Researcher: The target is a bacterial YdhG-like domain-containing protein: MPGWKRQIGQRIDAIVTRVCPDVQKAVKWNTPLYGKEDGRFFAMYCYRNYVQLTFLRGTSLTPVPPVSSKMEGTRYVHIRENDVLDEALIADWIVQASRLPGVKL

The starting binder is an antibody Fv, numbered sequentially along each chain: VH: QVQLVQSGAEVKKPGSSVKVSCKASGYTFNLYAISWVRQAPGQGLEYLGYIILKSGITNYNDKFKGRVTITADKSTSTAYMELSSLRSEDTAVYYCARLLVDWYSRRLDVWGQGTMVTVSS VL: DVVMTQSPLSLPVTLGQPASISCRSSQSLVDKNGLNLLYWFQQRPGQSPRRLIYKASNRASGVPDRFSGSGSGTDFTLKISRVEAEDVGVYYCMQLLIGLATFGQGTKLEIK

Co-folded model of the target and the binder:
Amino acid sequence: MPGWKRQIGQRIDAIVTRVCPDVQKAVKWNTPLYGKEDGRFFAMYCYRNYVQLTFLRGTSLTPVPPVSSKMEGTRYVHIRENDVLDEALIADWIVQASRLPGVKL
Amino acid sequence: QVQLVQSGAEVKKPGSSVKVSCKASGYTFNLYAISWVRQAPGQGLEYLGYIILKSGITNYNDKFKGRVTITADKSTSTAYMELSSLRSEDTAVYYCARLLVDWYSRRLDVWGQGTMVTVSS
Amino acid sequence: DVVMTQSPLSLPVTLGQPASISCRSSQSLVDKNGLNLLYWFQQRPGQSPRRLIYKASNRASGVPDRFSGSGSGTDFTLKISRVEAEDVGVYYCMQLLIGLATFGQGTKLEIK
Repeated sequence: MPGWKRQIGQRIDAIVTRVCPDVQKAVKWNTPLYGKEDGRFFAMYCYRNYVQLTFLRGTSLTPVPPVSSKMEGTRYVHIRENDVLDEALIADWIVQASRLPGVKL
Repeated sequence: QVQLVQSGAEVKKPGSSVKVSCKASGYTFNLYAISWVRQAPGQGLEYLGYIILKSGITNYNDKFKGRVTITADKSTSTAYMELSSLRSEDTAVYYCARLLVDWYSRRLDVWGQGTMVTVSS
Repeated sequence: DVVMTQSPLSLPVTLGQPASISCRSSQSLVDKNGLNLLYWFQQRPGQSPRRLIYKASNRASGVPDRFSGSGSGTDFTLKISRVEAEDVGVYYCMQLLIGLATFGQGTKLEIK
């Protein structure tokens, strides 16, 4: 995994841990998953050209994350190597997502 | 109809703190963010930071990071800005402004009337 | 930090004549969708700032059509086609790239 994707992944993981200290982390299908007792709310995946943030109930967030999904309710954010990372907005989305009903995967 | 009404003028001594309030009305408070901007006499506008009201997440200008604290009380629809360790250079009009935060953009659309803070010995 | 530079800083204009204000940023303000994250504000004497132009070229609600914005990337212009007495004040450009805003120094428009 190229260093810039790992750095982004580490920064996002730190944000989740900071704003959701009780978060339950797991790896399923080689994908880091974040959740609580009632299910998952967030995941990350590294694609060749970007890191994908997955909000499993993304259509219920304010504002709605920009990238649509064929999976009902799910929205994505795509972070590329030279993107400026809006950590405050990402943190806000994670807080909102953690308060929604989880998704069983 | 949308309004931001700020607290009154303050005179402070160097080394003290000031806390300015900004009461919102005419919209759903927790769907937006509140920004704070200041303007020294005869000078331009300077951004202090903002709070996202739904989560309480803040973002501060590094110039003020150690001295500025932005908070909100959803039950009263009021945001606050506290600036500590005041210096004479902090003499300014302090404005709150409503901020819409989106992945692609930001918008400042409604401003409070301003609060004059004078720091003098 | 994104540095915003306005010119002129003082703009005396004859009533009824056009006015033009330039704003330059130290880096491109184009987002991934091709939108320019540049904003113009008007501050009349003794008043708080009000929004004139958002995303470089769009007039805010209630702003007369004699105001127009243009430009892309790093170079932007605010134009007033015919200056009226109520246009006296200070005009600021502002960038809202991801993170925190920064403002130009302001341009004071006066009737000479």

Where do they meet?

Modeller: Mainly along the target's helix from Ala88 to Arg99. Heavy CDR-H2 lies against Ala88 and Asp92. In CDR-H3, heavy Trp103 sits among target Pro66, Val77, Leu89, Ile90 and Trp93, while heavy Arg106 pairs with target Asp86. All structures and outcomes here are computed, with no experimental confirmation.

Researcher: True or false: heavy I57V weakens predicted binding.

Modeller: False; it improves, and this mutant becomes the current lead. In CDR-H2, valine touches target Ala88, Ala91 and Asp92 just as the larger isoleucine does, so the contacts don't explain the gain.

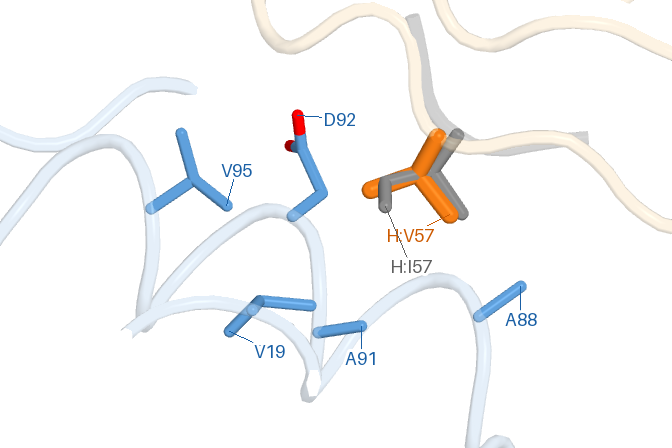
Heavy I57V, with the old side chain gray, the new one orange, and target residues including Ala88, Ala91 and Asp92 blue. Here and below, any dashes link polar atoms that lie close in one sampled model; a bond that most other predictions lack is treated as absent in the text.

Researcher: Does heavy V57M with heavy Y104S reduce the modelled hold?

Modeller: Yes, greatly, and no reliable pose emerges. Methionine may crowd the helix where valine fits, while serine removes the CDR-H3 ring resting on target Pro66. Either could be responsible.

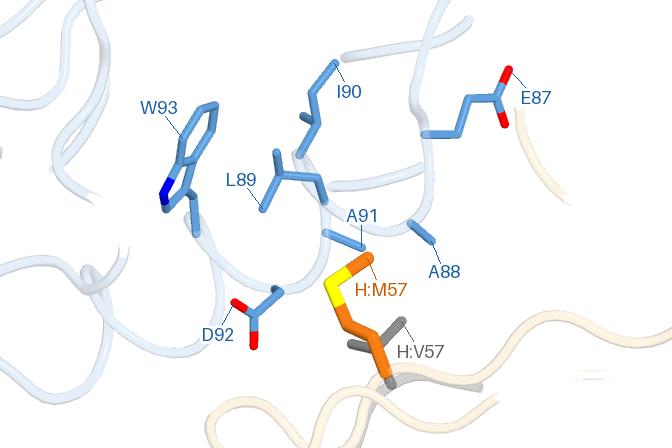
Heavy V57M, overlaid on the lead's pose near target Ala88, Ala91 and Asp92.

Researcher: Consider heavy S55T with heavy V101I. Do they raise, lower or preserve predicted binding?

Modeller: They lower it sharply, leaving the binder's placement uncertain. In the lead, heavy Ser55 hydrogen-bonds to target Asp92, and heavy Val101 touches target Leu89. Each mutation adds one carbon, suggesting that at least one spot has little spare room.

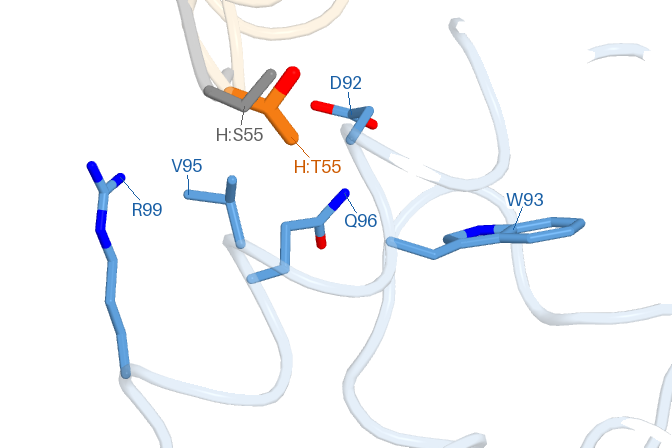
Heavy S55T, overlaid on the lead's pose near target Asp92 and Val95.

Researcher: Is computed binding better after light D31R, or not?

Modeller: Better, yes, and this becomes the current lead. Neither residue at this CDR-L1 position keeps a target contact. Reversing the charge might suit the acidic stretch around target Asp83 and Asp86, but that is inference.

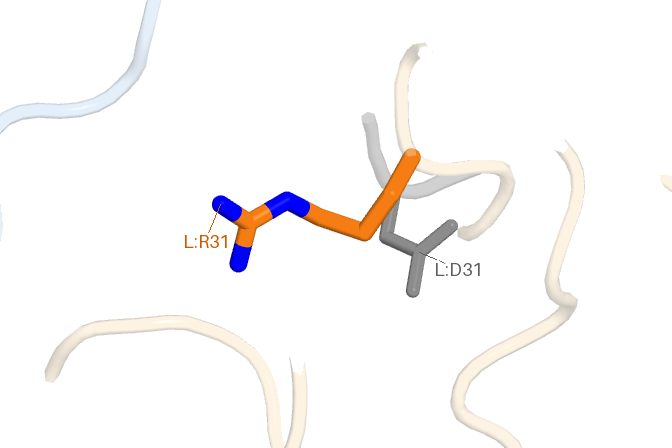
Light D31R, with no target residue close enough to draw.

Researcher: Could heavy K54Q with light I98R boost the expected affinity?

Modeller: No, it likely reduces it. Glutamine keeps lysine's contact with target Gln96. In CDR-L3, arginine retains target Val84 but loses isoleucine's contact with Asp86, forming no salt bridge despite its charge. The two effects can't be separated.

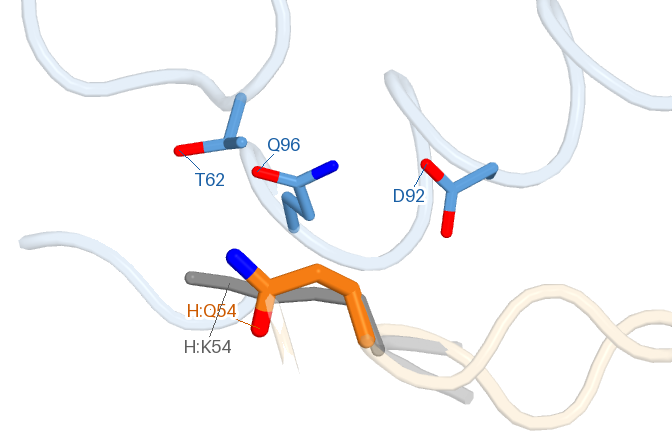
Heavy K54Q beside target Thr62, Asp92 and Gln96.

Researcher: Should light G99V count as a predicted gain in binding?

Modeller: No, as a large loss, with no dependable pose. This CDR-L3 glycine has no lasting target contact, so perhaps the loop needs its small size or backbone freedom.

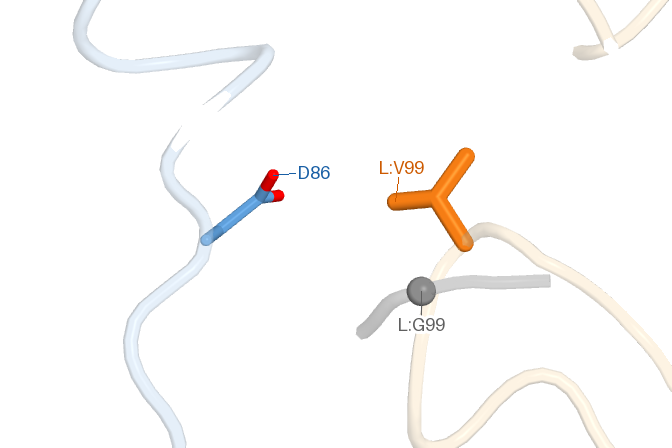
Light G99V, overlaid on the lead's pose near target Asp86.

Researcher: True or false: heavy K54A with heavy S55D weakens modelled binding.

Modeller: True, severely, and the complex is left ill-defined. Alanine shortens the side chain that meets target Gln96, while aspartate puts a negative charge where serine bonds to target Asp92. Repulsion is plausible, though neither mutation is isolated.

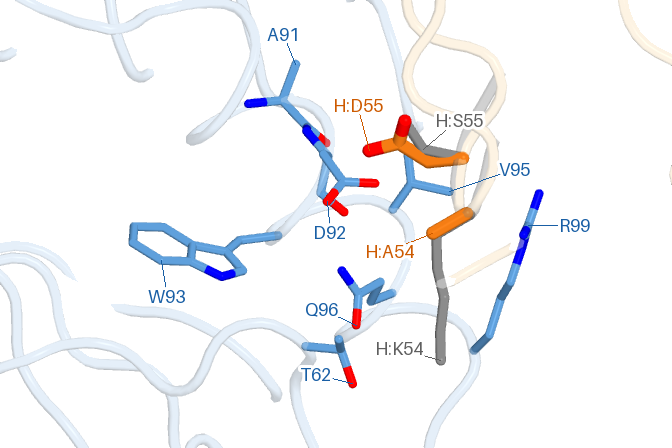
Heavy K54A and S55D, overlaid on the lead's pose near target Asp92 and Gln96.

Researcher: Does heavy V57Y loosen the predicted hold?

Modeller: Yes, it does. Tyrosine keeps target Ala88 and Ala91 but loses Asp92, and a new contact between light Leu97 and target Val84 doesn't compensate. The ring may be too bulky against the helix.

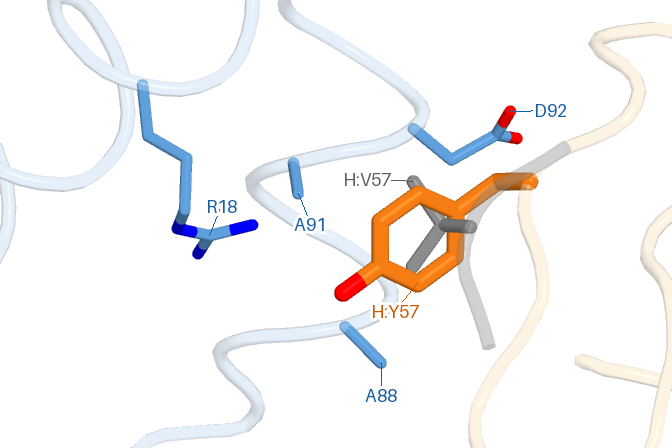
Heavy V57Y beside target Arg18, Ala88, Ala91 and Asp92.

Researcher: Consider heavy Y50A with heavy R106F. What happens to computed binding?

Modeller: It falls steeply, with no trustworthy pose. Alanine removes a CDR-H2 ring that touches target Ala88, and phenylalanine cannot replace arginine's salt bridge to target Asp86. Both losses may matter.

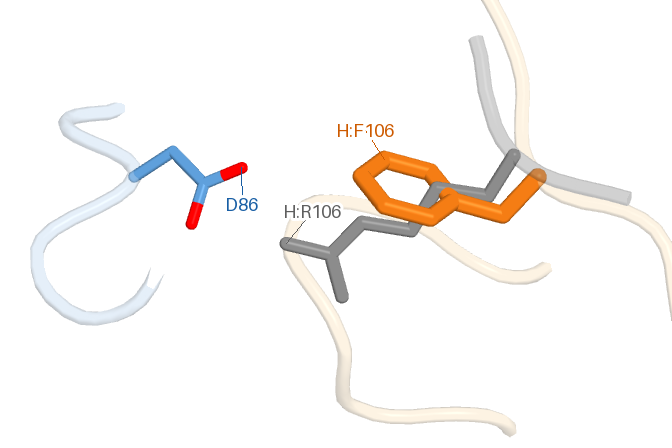
Heavy R106F, overlaid on the lead's pose near target Asp86.

Researcher: Is predicted binding better after heavy S55N?

Modeller: No, far worse. Serine makes two hydrogen bonds to target Asp92, one involving backbone, and touches Val95. With asparagine the binder sits differently, bonding to the target's Ser60 backbone and Gln96 and touching its Leu100. Polarity alone seems insufficient; serine's short reach probably matters.

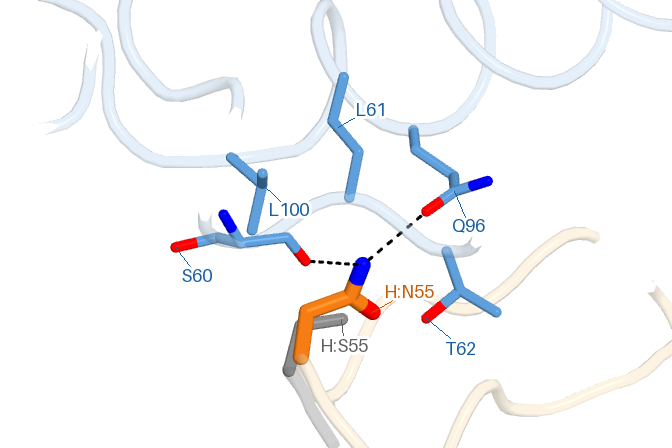
Heavy S55N near target Ser60, Gln96 and Leu100, with the old binder overlaid on the new pose.

Researcher: Could heavy V57I with light K32S boost modelled binding?

Modeller: Yes, it likely does, and both enter the current lead. The restored isoleucine touches the same residues as valine. In CDR-L1, serine removes a positive charge beside target Arg80 and grazes Asp83, while light Leu97 gains target Val84. Relief of repulsion is a reasonable explanation, but the pairing leaves the credit open.

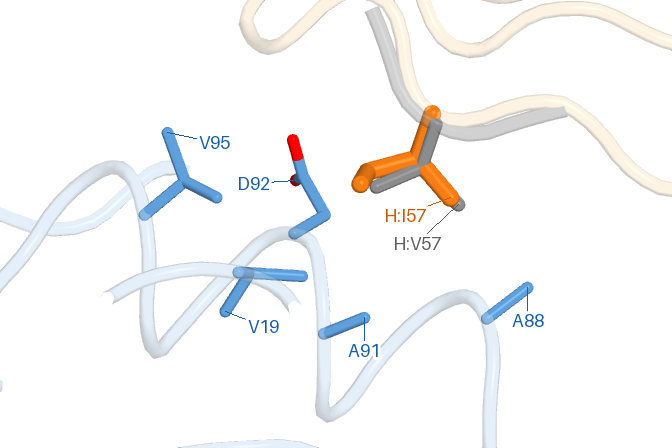
Heavy V57I beside target Ala88, Ala91 and Asp92.

Researcher: Is heavy R106I expected to be a gain-of-binding mutant?

Modeller: No, it loses heavily in the prediction, and no clear pose remains. Isoleucine cannot form arginine's salt bridge with target Asp86. As the only mutation, it suggests that this charge pair anchors the interface.

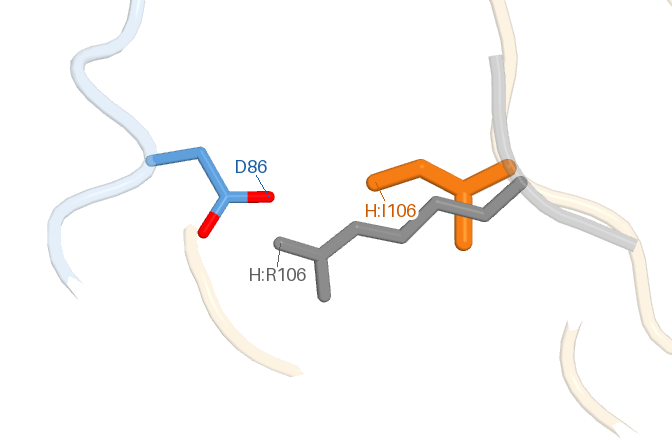
Heavy R106I beside target Asp86.

Researcher: True or false: with heavy Y104V, predicted binding falls below the current lead's.

Modeller: True, far below, and the binder can't be placed reliably. Tyrosine rests on target Pro66. Aromatic rings stack well against proline, and valine probably lacks the necessary reach and flat face, as would the earlier serine.

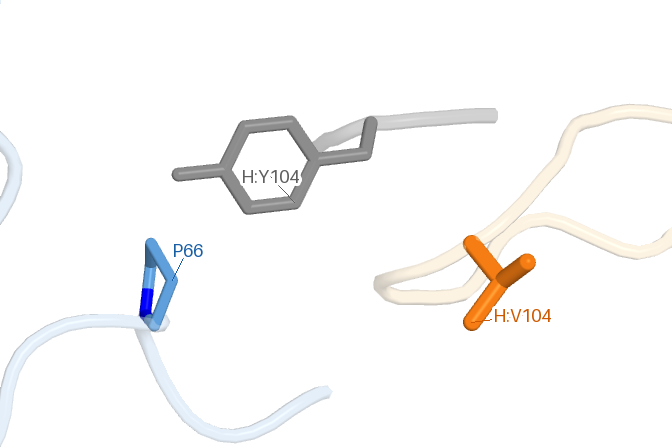
Heavy Y104V, overlaid on the lead's pose near target Pro66.

Researcher: Does heavy I52V with light S32Y reduce the computed hold?

Modeller: Yes, greatly. Valine keeps target Asp92 but loses Ala88, and heavy Trp103 loses target Ile79. Tyrosine meets target Asp83 more fully, heavy Lys54 gains a hydrogen bond to target Thr62, and heavy Ile57 reaches target Val95. The lost nonpolar packing may outweigh those additions, though neither mutation can be blamed alone.

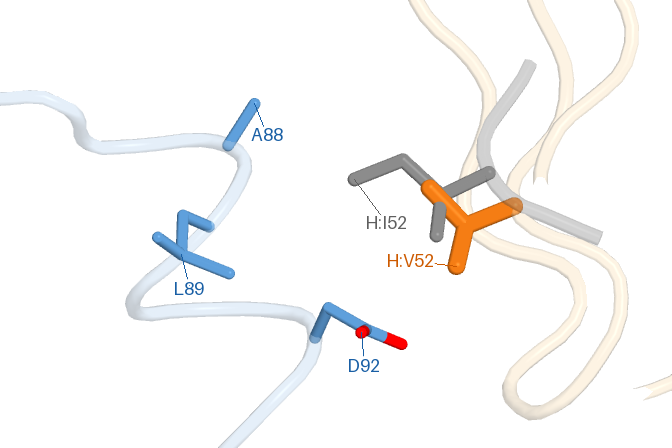
Heavy I52V beside target Ala88, Leu89 and Asp92.

Researcher: Consider heavy S55Y with heavy R106N. Does predicted binding rise, fall or hold?

Modeller: It falls a long way, and the pose changes. Tyrosine still bonds to target Asp92 and touches Val95, adding Val19, Ala91 and a backbone hydrogen bond with Arg18. Asparagine touches target Val84, but the Asp86 salt bridge is gone. New contacts need not make a better interface.

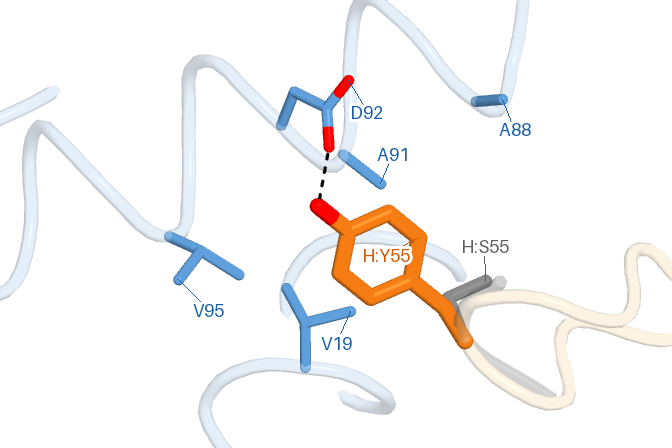
Heavy S55Y near target Val19, Ala91, Asp92 and Val95, with the old binder overlaid on the new pose.

Researcher: Is modelled binding better after heavy L31Y, or not?

Modeller: Not better; about the same, so the current lead stays. In CDR-H1, tyrosine lies against target Thr62, which leucine only brushes. That extra contact seems to contribute little.

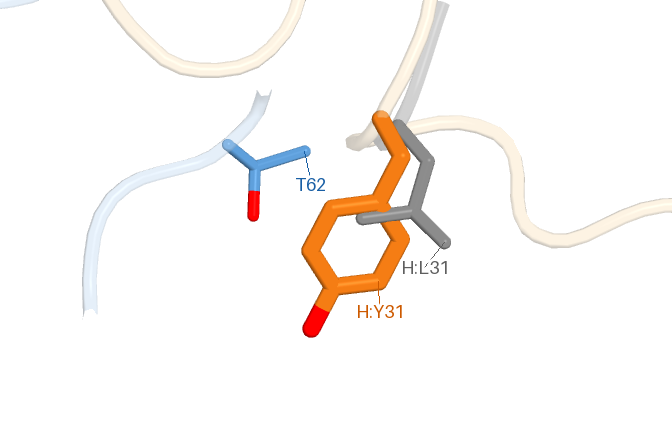
Heavy L31Y beside target Thr62.

Researcher: Could heavy I52E boost the expected affinity?

Modeller: No, it likely cuts it drastically, leaving no credible pose. Isoleucine sits against target Ala88 and Asp92. Glutamate would replace that packing with a partly buried charge beside another acid.

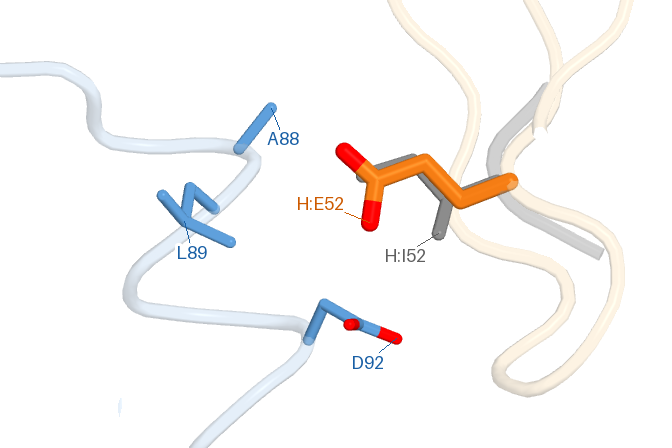
Heavy I52E, overlaid on the lead's pose near target Ala88, Leu89 and Asp92.

Researcher: Should heavy L100Y count as a predicted gain in binding?

Modeller: Yes, and it becomes the current lead. In CDR-H3, leucine has no consistent target contact, whereas tyrosine just reaches target Pro63. Heavy Leu31 and Lys54 also settle against target Thr62, so the benefit may be partly indirect.

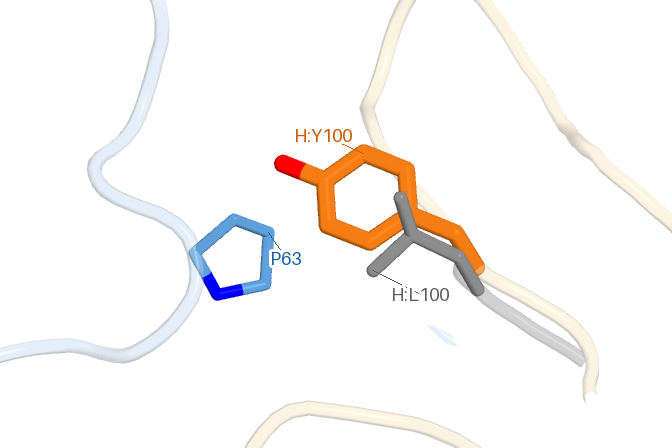
Heavy L100Y beside target Pro63.

Researcher: Which design is best overall?

Modeller: That one, with predicted binding far better than the start's. It carries heavy L100Y, light D31R and light K32S, with heavy position 57 back at isoleucine: VH: QVQLVQSGAEVKKPGSSVKVSCKASGYTFNLYAISWVRQAPGQGLEYLGYIILKSGITNYNDKFKGRVTITADKSTSTAYMELSSLRSEDTAVYYCARLYVDWYSRRLDVWGQGTMVTVSS VL: DVVMTQSPLSLPVTLGQPASISCRSSQSLVRSNGLNLLYWFQQRPGQSPRRLIYKASNRASGVPDRFSGSGSGTDFTLKISRVEAEDVGVYYCMQLLIGLATFGQGTKLEIK

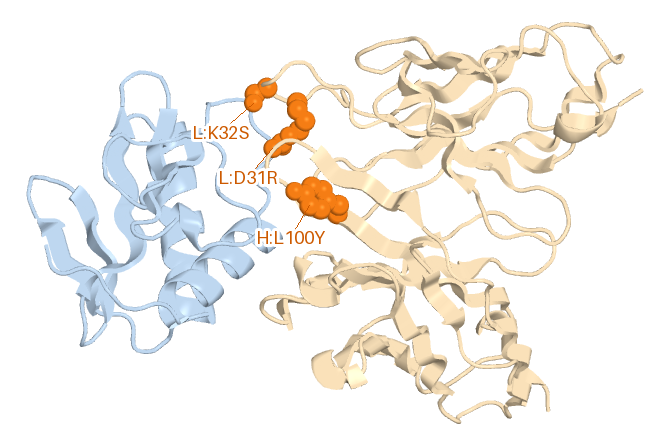
The final complex, with the target pale blue, the binder pale orange and side chains that differ from the start as orange spheres.

Researcher: What does this target want from a binder?

Modeller: The predictions favor a close-fitting CDR-H2 against the helix: small, hydrogen-bonding heavy Ser55 at target Asp92, nonpolar heavy Ile52, and isoleucine or valine at heavy 57. In CDR-H3, they favor positive Arg106 opposite target Asp86 and aromatic Tyr104 on target Pro66. Heavy Trp103 fills the hydrophobic patch, although no mutant tests it.

Around that core, they favor tyrosine at heavy 100, arginine at light 31 and, less certainly, serine at light 32, which hydrogen-bonds to target Asp83 in the final model. Light Leu97 and Ile98 cover target Val84. The predictions argue against acids facing target Asp92, bulkier residues at heavy 55 or 57, valine in place of light Gly99, and giving up the salt bridge to target Asp86.